Interviewer: A tryptophan sits in a loop at the binding site of our target, a methyltransferase domain-containing protein from Bacillaceae.

The target sequence is: MDAVMAINSIEWVEQPLQVLNEFQKVLKPGGKLFLGLLGPTAGPRAHSYQRLYGKEAICNTMMPWEFERLALENGWELMDGMPVYKEEAKKLDTTNLPRFLKQALTFMWVFEFQKK

The starting minibinder is: MFILLFLDLDRGTVTIIIGKDVEPAKILWEARSDEERELFYKATRILMKKISDQFGVNLTFEPN

Co-folded model of the target and the binder:
């Protein structure tokens, strides 16, 4: 494969690293991964609230900055990243925020990775 | 809804897997507002445009 795109997918797996390893297996050397990951302000992230009552939740807890670190540690090079904001976050001036705070305000963060 | 797309230029193929009716995908989709549904479409089009531009293909997303 030359490219893989994944959106609304890796938030629902228990072991995201296994999924990243499968993407590496199907991709050529230098192949591209384009991935959209739900940020903290997305409605589906609210499914994690029941963990506070000791219940299982199927949306994992992995945030964009955690996924970014996981990928960088495991054979991926970051080529680009871009926010998708809900209207409330668009009212804020995010220009000078560090990347992880830009990510913290998102509905979704869009990644472009390259397989090393 | 989740989307997986696999591009293979050597074979000239695009494989698309869309999950709508499996439980995780239904929960993910039903937890969204109308704004979030539109933002999901926007993010999908952004990703498809990046792929299309980089690999010289023409991918489009239609939500219906």
């Amino acid at each position: 494969m030359d490219a893989v795109m994944a959106i609304n997918s890796i938030e629902w797996v228990e072991q995201p690293l296994q999924v990243l390893n499968e993407f590496q297996k199907v991709l050529k050397p230098g192949g591209k991964l384009f991935l959209g990951l739900l940020g903290p302000t997305a409605g589906p992230r609210a499914h994690s609230y029941q963990r506070l009552y000791g219940k299982e939740a199927i949306c994992n807890t992995m945030m964009p900055w955690e996924f970014e670190r996981l990928a960088l540690e495991n054979g991926w090079e970051l080529m680009d990243g871009m926010p998708v904001y809900k209207e409330e976050a668009k009212k804020l001036d995010t220009t000078n925020l560090p990347r992880f705070l830009k990510q913290a305000l998102t509905f979704m963060w869009v990644f472009e990775f390259q397989k090393k | 809804m989740f989307i997986l797309l696999f591009l293979d230029l050597d074979r000239g193929t695009v494989t698309i897997i869309i999950g709508k009716d499996v439980e995780p995908a239904k929960i993910l989709w039903e937890a969204r507002s109308d704004e979030e549904r539109e933002l999901f479409y926007k993010a999908t089009r952004i990703l498809m445009k990046k792929i299309s531009d980089q690999f010289g293909v023409n991918l489009t997303f239609e939500p219906n």

How do they meet?

Designer: That tryptophan, W12, touches the binder's first helix. The binder's first strand pairs with the target strand around M5, and its second helix lies across the target's sheet. All structures and outcomes here are computed, and only experiments could confirm them.

Interviewer: Take the best design so far as the reference. Does K50E give the target a stronger partner?

Designer: No, a far weaker one is predicted. Binder K50, in the second helix, packs against target F34 and forms salt bridges with D80 and E112. The mutant cannot be placed reliably, probably because glutamate brings negative charge to two acids.

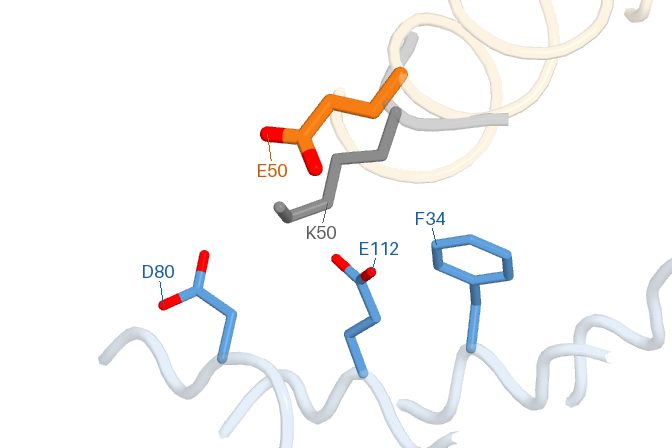
K50E, overlaid on the earlier pose near target F34, D80 and E112, with the old side chain gray, the new orange and target residues blue. Each close-up shows one of several predicted models, with close polar atoms joined by dashes; the discussion ignores those that don't recur across predictions.

Interviewer: Imagine a mutant differing only by L5I and L39F. How does its affinity compare?

Designer: Predicted affinity is lower. Binder I5 keeps the strand pairing with target M5. In the second helix, F39 trades target V84 for Y85, while nearby binder E35 loses its hold on target K86 and E87. The ring may nudge the helix, but either edit could be responsible.

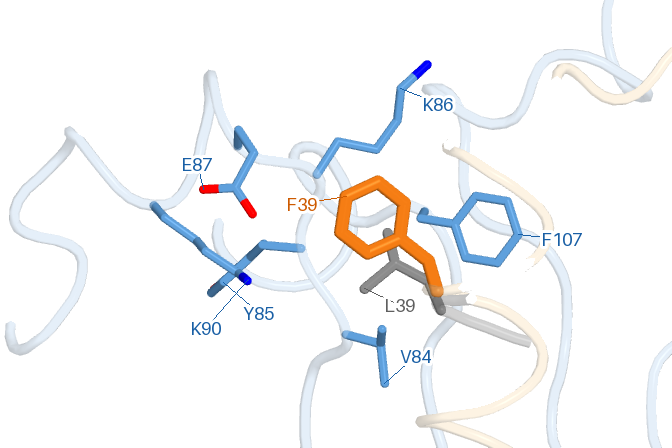
L39F beside target V84, Y85, K86 and F107.

Interviewer: Is F2Y a gain or a loss for binding?

Designer: Seemingly neither, in the model. At the start of the binder's strand, tyrosine keeps phenylalanine's contacts with target N8 and S9 and also reaches W12, to no evident benefit.

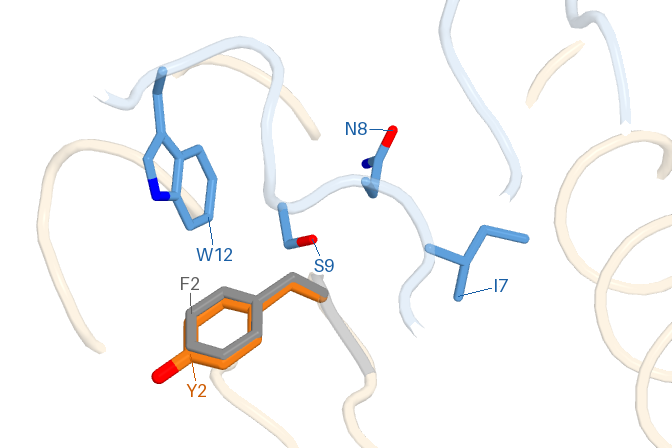
F2Y beside target N8, S9 and W12.

Interviewer: Would L47Q disrupt binding?

Designer: No, predicted binding looks undisturbed. From the second helix, glutamine touches target M5, I7, F34 and V110, just as leucine does. A polar group among such oily neighbours usually carries a cost, and the contacts don't explain this tolerance.

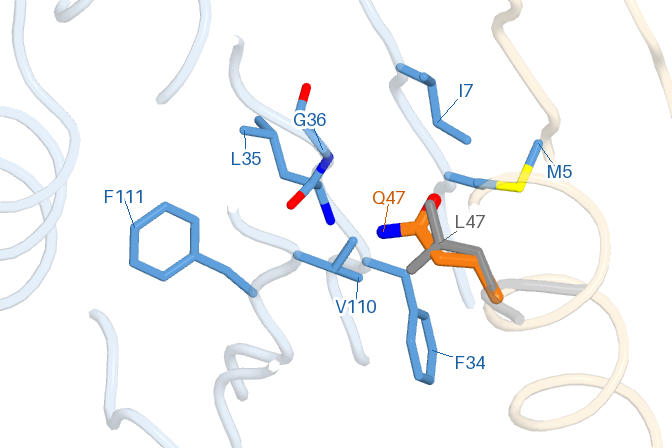
L47Q among target M5, I7, F34 and V110.

Interviewer: What's the binding verdict on L4Y with M48Y?

Designer: Favorable: stronger binding is predicted, and this mutant becomes the reference. On the binder's strand, L4 touches only target A6, whereas Y4 also reaches F23 and S9, hydrogen bonding to the latter. In the second helix, Y48 rests on target M5 as methionine does. The new contacts point to Y4, though neither edit is tried alone.

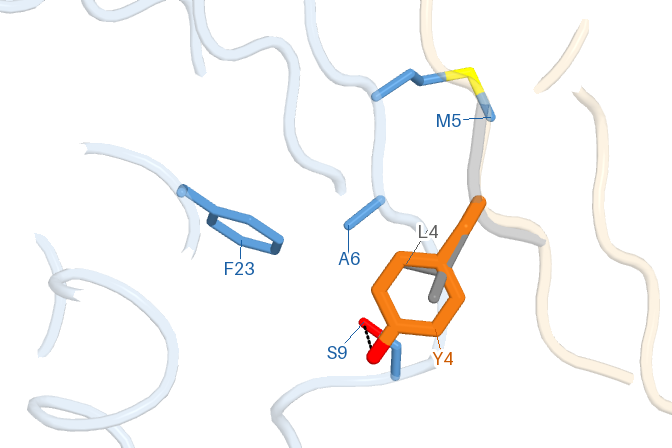
L4Y beside target A6, S9 and F23.

Interviewer: Does E35L make a stronger partner?

Designer: No, an equivalent one, by prediction. Early in the second helix, binder E35 touches target K86 and hydrogen bonds to the backbone of E87, but also sits near that residue's negative charge. Leucine makes no lasting contact, so perhaps the lost attraction and relieved repulsion cancel.

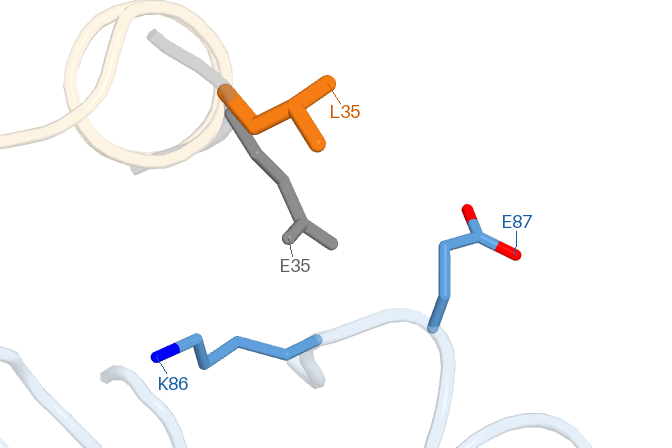
E35L near target K86 and E87.

Interviewer: Suppose the only difference is I51L. How does affinity compare?

Designer: It is expected to fall. Binder I51, in the second helix, touches both target M5 and F34, while leucine keeps only F34. The two are isomers, so the branching pattern probably matters for filling this space.

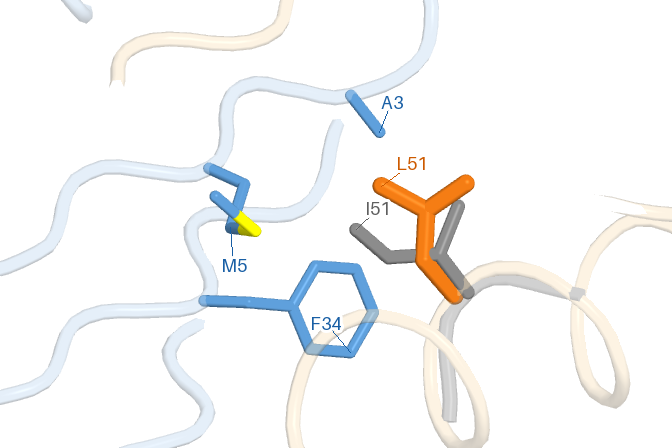
I51L beside target M5 and F34.

Interviewer: Are D8P, L9V and F40W together a gain or a loss?

Designer: A large predicted loss. At the end of the binder's strand, positions 8 and 9 let go of target M1 and D2. In the second helix, W40 adds target F107 and a hydrogen bond to N8, but the binder shifts and loses its backbone pairing with target I7. Proline often disturbs strands, making it a suspect, though the edits aren't separated.

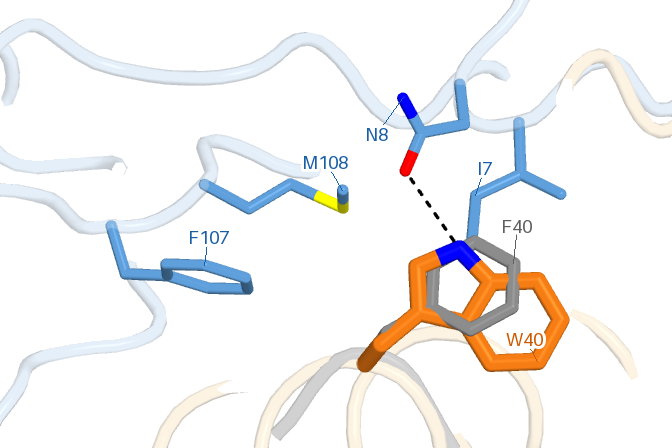
F40W beside target I7, N8 and F107.

Interviewer: Would F6H with F55V disrupt binding?

Designer: Yes, severely, according to the prediction. Binder F6, on the strand, covers target M1 and V4, and histidine loses both. F55, in the second helix, contacts target D2, A3, K32 and F34, while valine only grazes the first two. The binder moves and pairs through T15 on another stretch of its chain, suggesting that one or both rings help position it.

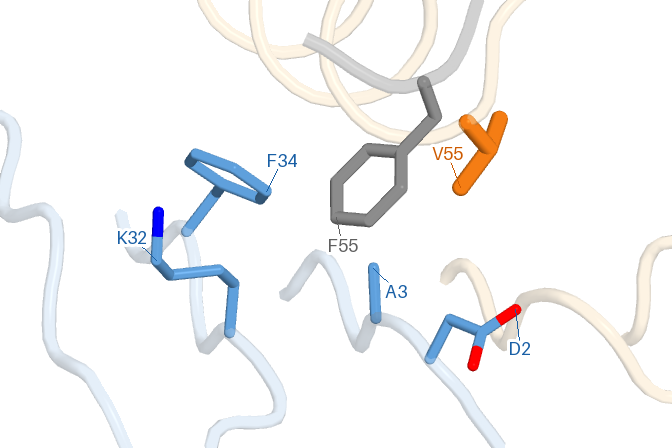
F55V near target D2, A3, K32 and F34.

Interviewer: What's the verdict on I27K, Y48M and E62N?

Designer: Indifferent: no real change is computed. In the binder's first helix, K27 still touches target I58, plausibly through its hydrocarbon stem. M48 retains target M5, and loop position 62 stays clear of the interface. This hints that Y4 matters more than Y48.

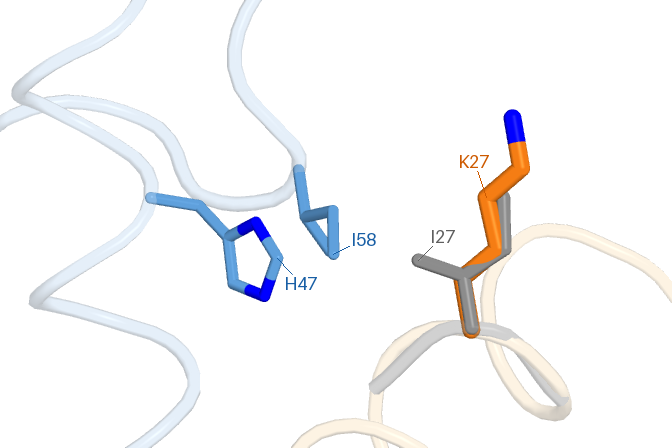
I27K near target H47 and I58.

Interviewer: Do L7K, A31R and F55Y give the target a stronger partner?

Designer: No, the model gives a much weaker one. Binder L7 packs on target A3 and pairs with the backbone of D2 and A3, all of which lysine loses. In the first helix, R31 gives up target P44 and merely brushes H47, while Y55 loses target K32. The binder shifts, perhaps because a charge suits the strand poorly, but any of the edits could contribute.

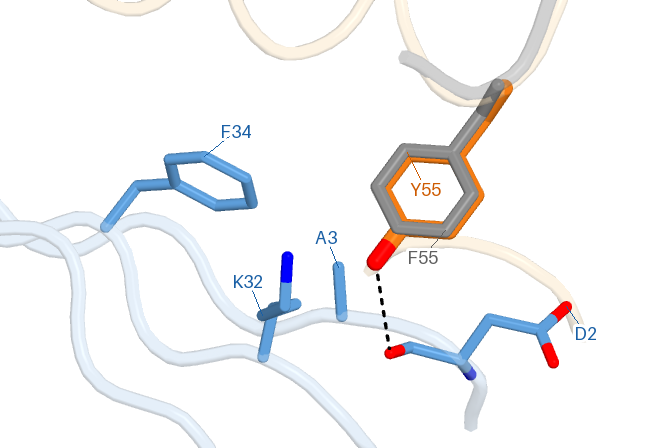
F55Y near target D2, A3, K32 and F34.

Interviewer: Picture the reference with L9N and A25W. How does affinity compare?

Designer: It is predicted to be comparable. Binder N9 keeps the loop's hydrogen bond to target D2, which uses the backbone and so needs no particular side chain. In the first helix, W25 newly engages target W12 and the backbone of N8, but binder I27 and L28 lose target I58 and P44 respectively, possibly offsetting that.

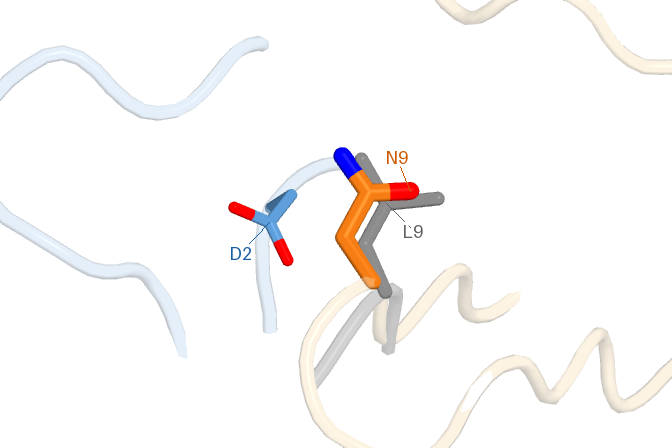
L9N beside target D2.

Interviewer: Is A31F with E35Y a gain or a loss?

Designer: A wash, as modelled. Binder F31 extends from target P44 to L38 and F107, and Y35 keeps glutamate's contacts without the charge repulsion. However, binder R32 loses its hydrogen bond to target N8, and I27 and L28 again shed contacts. The added bulk may simply displace existing packing.

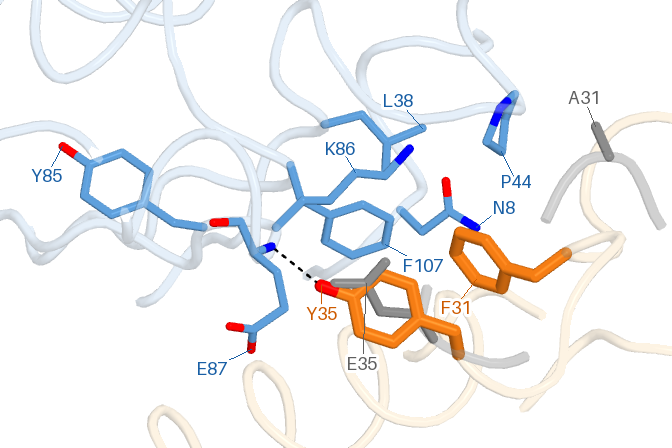
A31F and E35Y near target L38, P44, K86, E87 and F107.

Interviewer: Would I27K, L28M and Q54N disrupt binding?

Designer: No, they enhance predicted binding, and all three enter the reference. In the first helix, binder M28 keeps target W12 and P44, drops C59 and adds N8, L38 and I58, while K27 retains I58. In the second, N54 still hydrogen bonds to target K32, but both it and binder K50 lose their bonds to target E112. Flexible methionine may fit the uneven loop surface better, though its share isn't isolated.

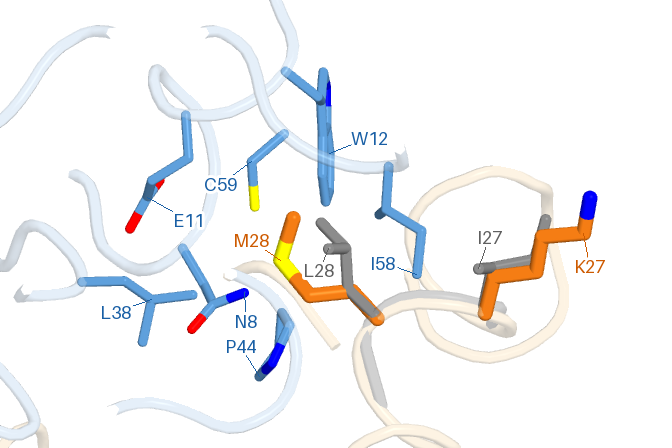
L28M and I27K among target N8, W12, L38, P44 and I58.

Interviewer: What's the verdict on E36W, K50H and F55V?

Designer: Unfavorable: far weaker predicted binding, with no dependable placement. In the reference, binder E36 forms a salt bridge with target K86 and a hydrogen bond to the G43 backbone, K50 pairs with target D80, and F55 covers target A3 and F34. Removing both charges and a ring probably strips the second helix of too much support.

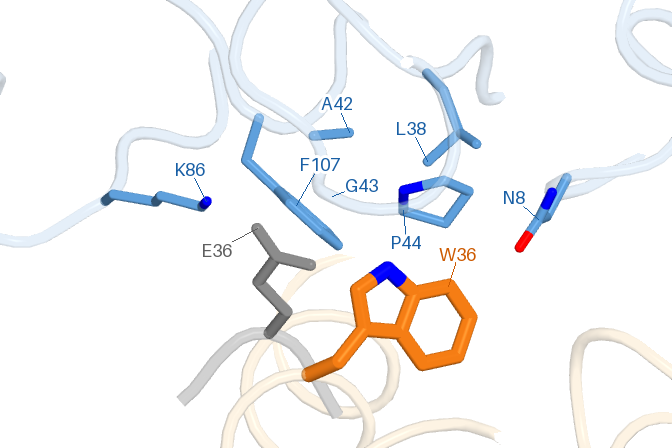
E36W near target A42, G43, K86 and F107.

Interviewer: Does F2S with F6H make a stronger partner?

Designer: No, a weaker one is expected. Binder S2 gains a hydrogen bond to target N8's backbone but loses W12, while H6 this time keeps target M1 and V4. Between them, binder Y4 loses target F23 and its hydrogen bond to S9. The flanking phenylalanines may help seat it, though I can't say which matters more.

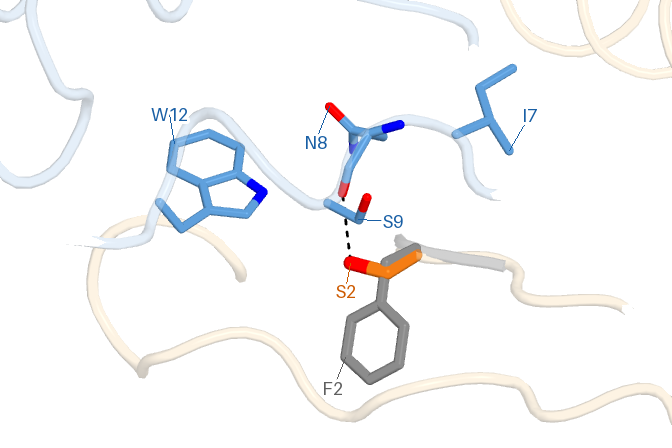
F2S near target N8, S9 and W12.

Interviewer: Imagine changing only R32M. How does affinity compare?

Designer: Predicted affinity is higher, so this becomes the reference. In the loop between the binder's helices, arginine touches target P44 and hydrogen bonds to N8. Methionine gives up that bond, keeps P44 and adds L38 and F107. This hydrophobic patch seems to prefer an uncharged, flexible side chain.

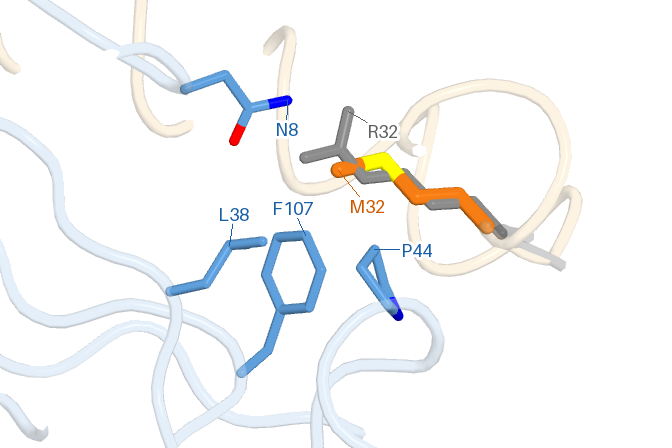
R32M among target N8, L38, P44 and F107.

Interviewer: Is F2Y with F40W a gain or a loss?

Designer: A loss, in the model. Binder Y2 lacks the contact with target W12 that F2 now makes, and W40 keeps target I7 but trades N8 for F107. F2Y alone is neutral in the starting design, which casts suspicion on the bulky tryptophan, although the surroundings have since changed.

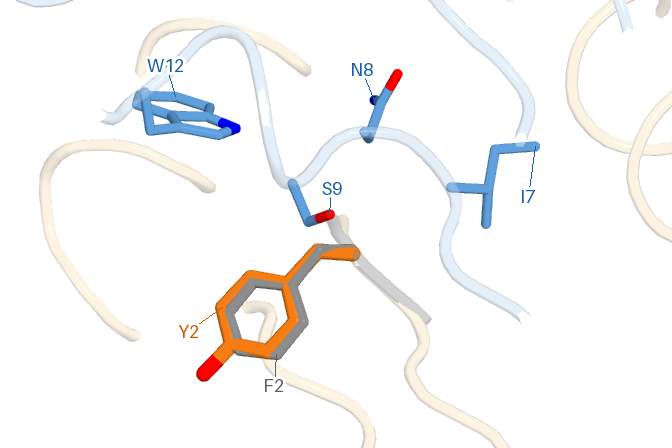
F2Y near target N8, S9 and W12.

Interviewer: Which design comes out best overall?

Designer: The one carrying L4Y, I27K, L28M, R32M, M48Y and Q54N. It is predicted to bind far better than the start, with a confidently modelled interface.

Its sequence is: MFIYLFLDLDRGTVTIIIGKDVEPAKKMWEAMSDEERELFYKATRILYKKISDNFGVNLTFEPN

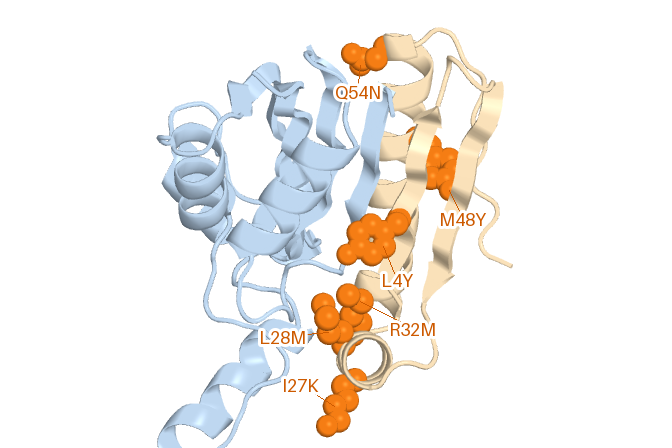
The final complex, with the target pale blue, the binder pale orange and the side chains changed from the start as orange spheres.

Interviewer: What does this target want from a binder?

Designer: The predictions favor a strand that pairs with the target from D2 to I7, with binder Y4 reaching target S9 and F23, flanked by F2 and F6 and followed by hydrophobic L7. Against the target's W12, L38, P44 and F107, they favor flexible, nonpolar side chains at binder positions 28 and 32, with the clearest evidence for M32.

Along the second helix, they favor binder K50 facing target D80, I51 spanning target M5 and F34, and probably F55 over target A3 and E36 beside target K86. Binder positions 27, 35, 47 and 48 look more forgiving.

They argue against an acid at binder position 50 or leucine at 51. Less certainly, since these edits come in groups, they discourage proline or lysine at the strand's end, replacing F55, and enlarging L39 or F40. Extra contacts alone do not reliably improve predicted binding, particularly when neighbouring residues lose theirs.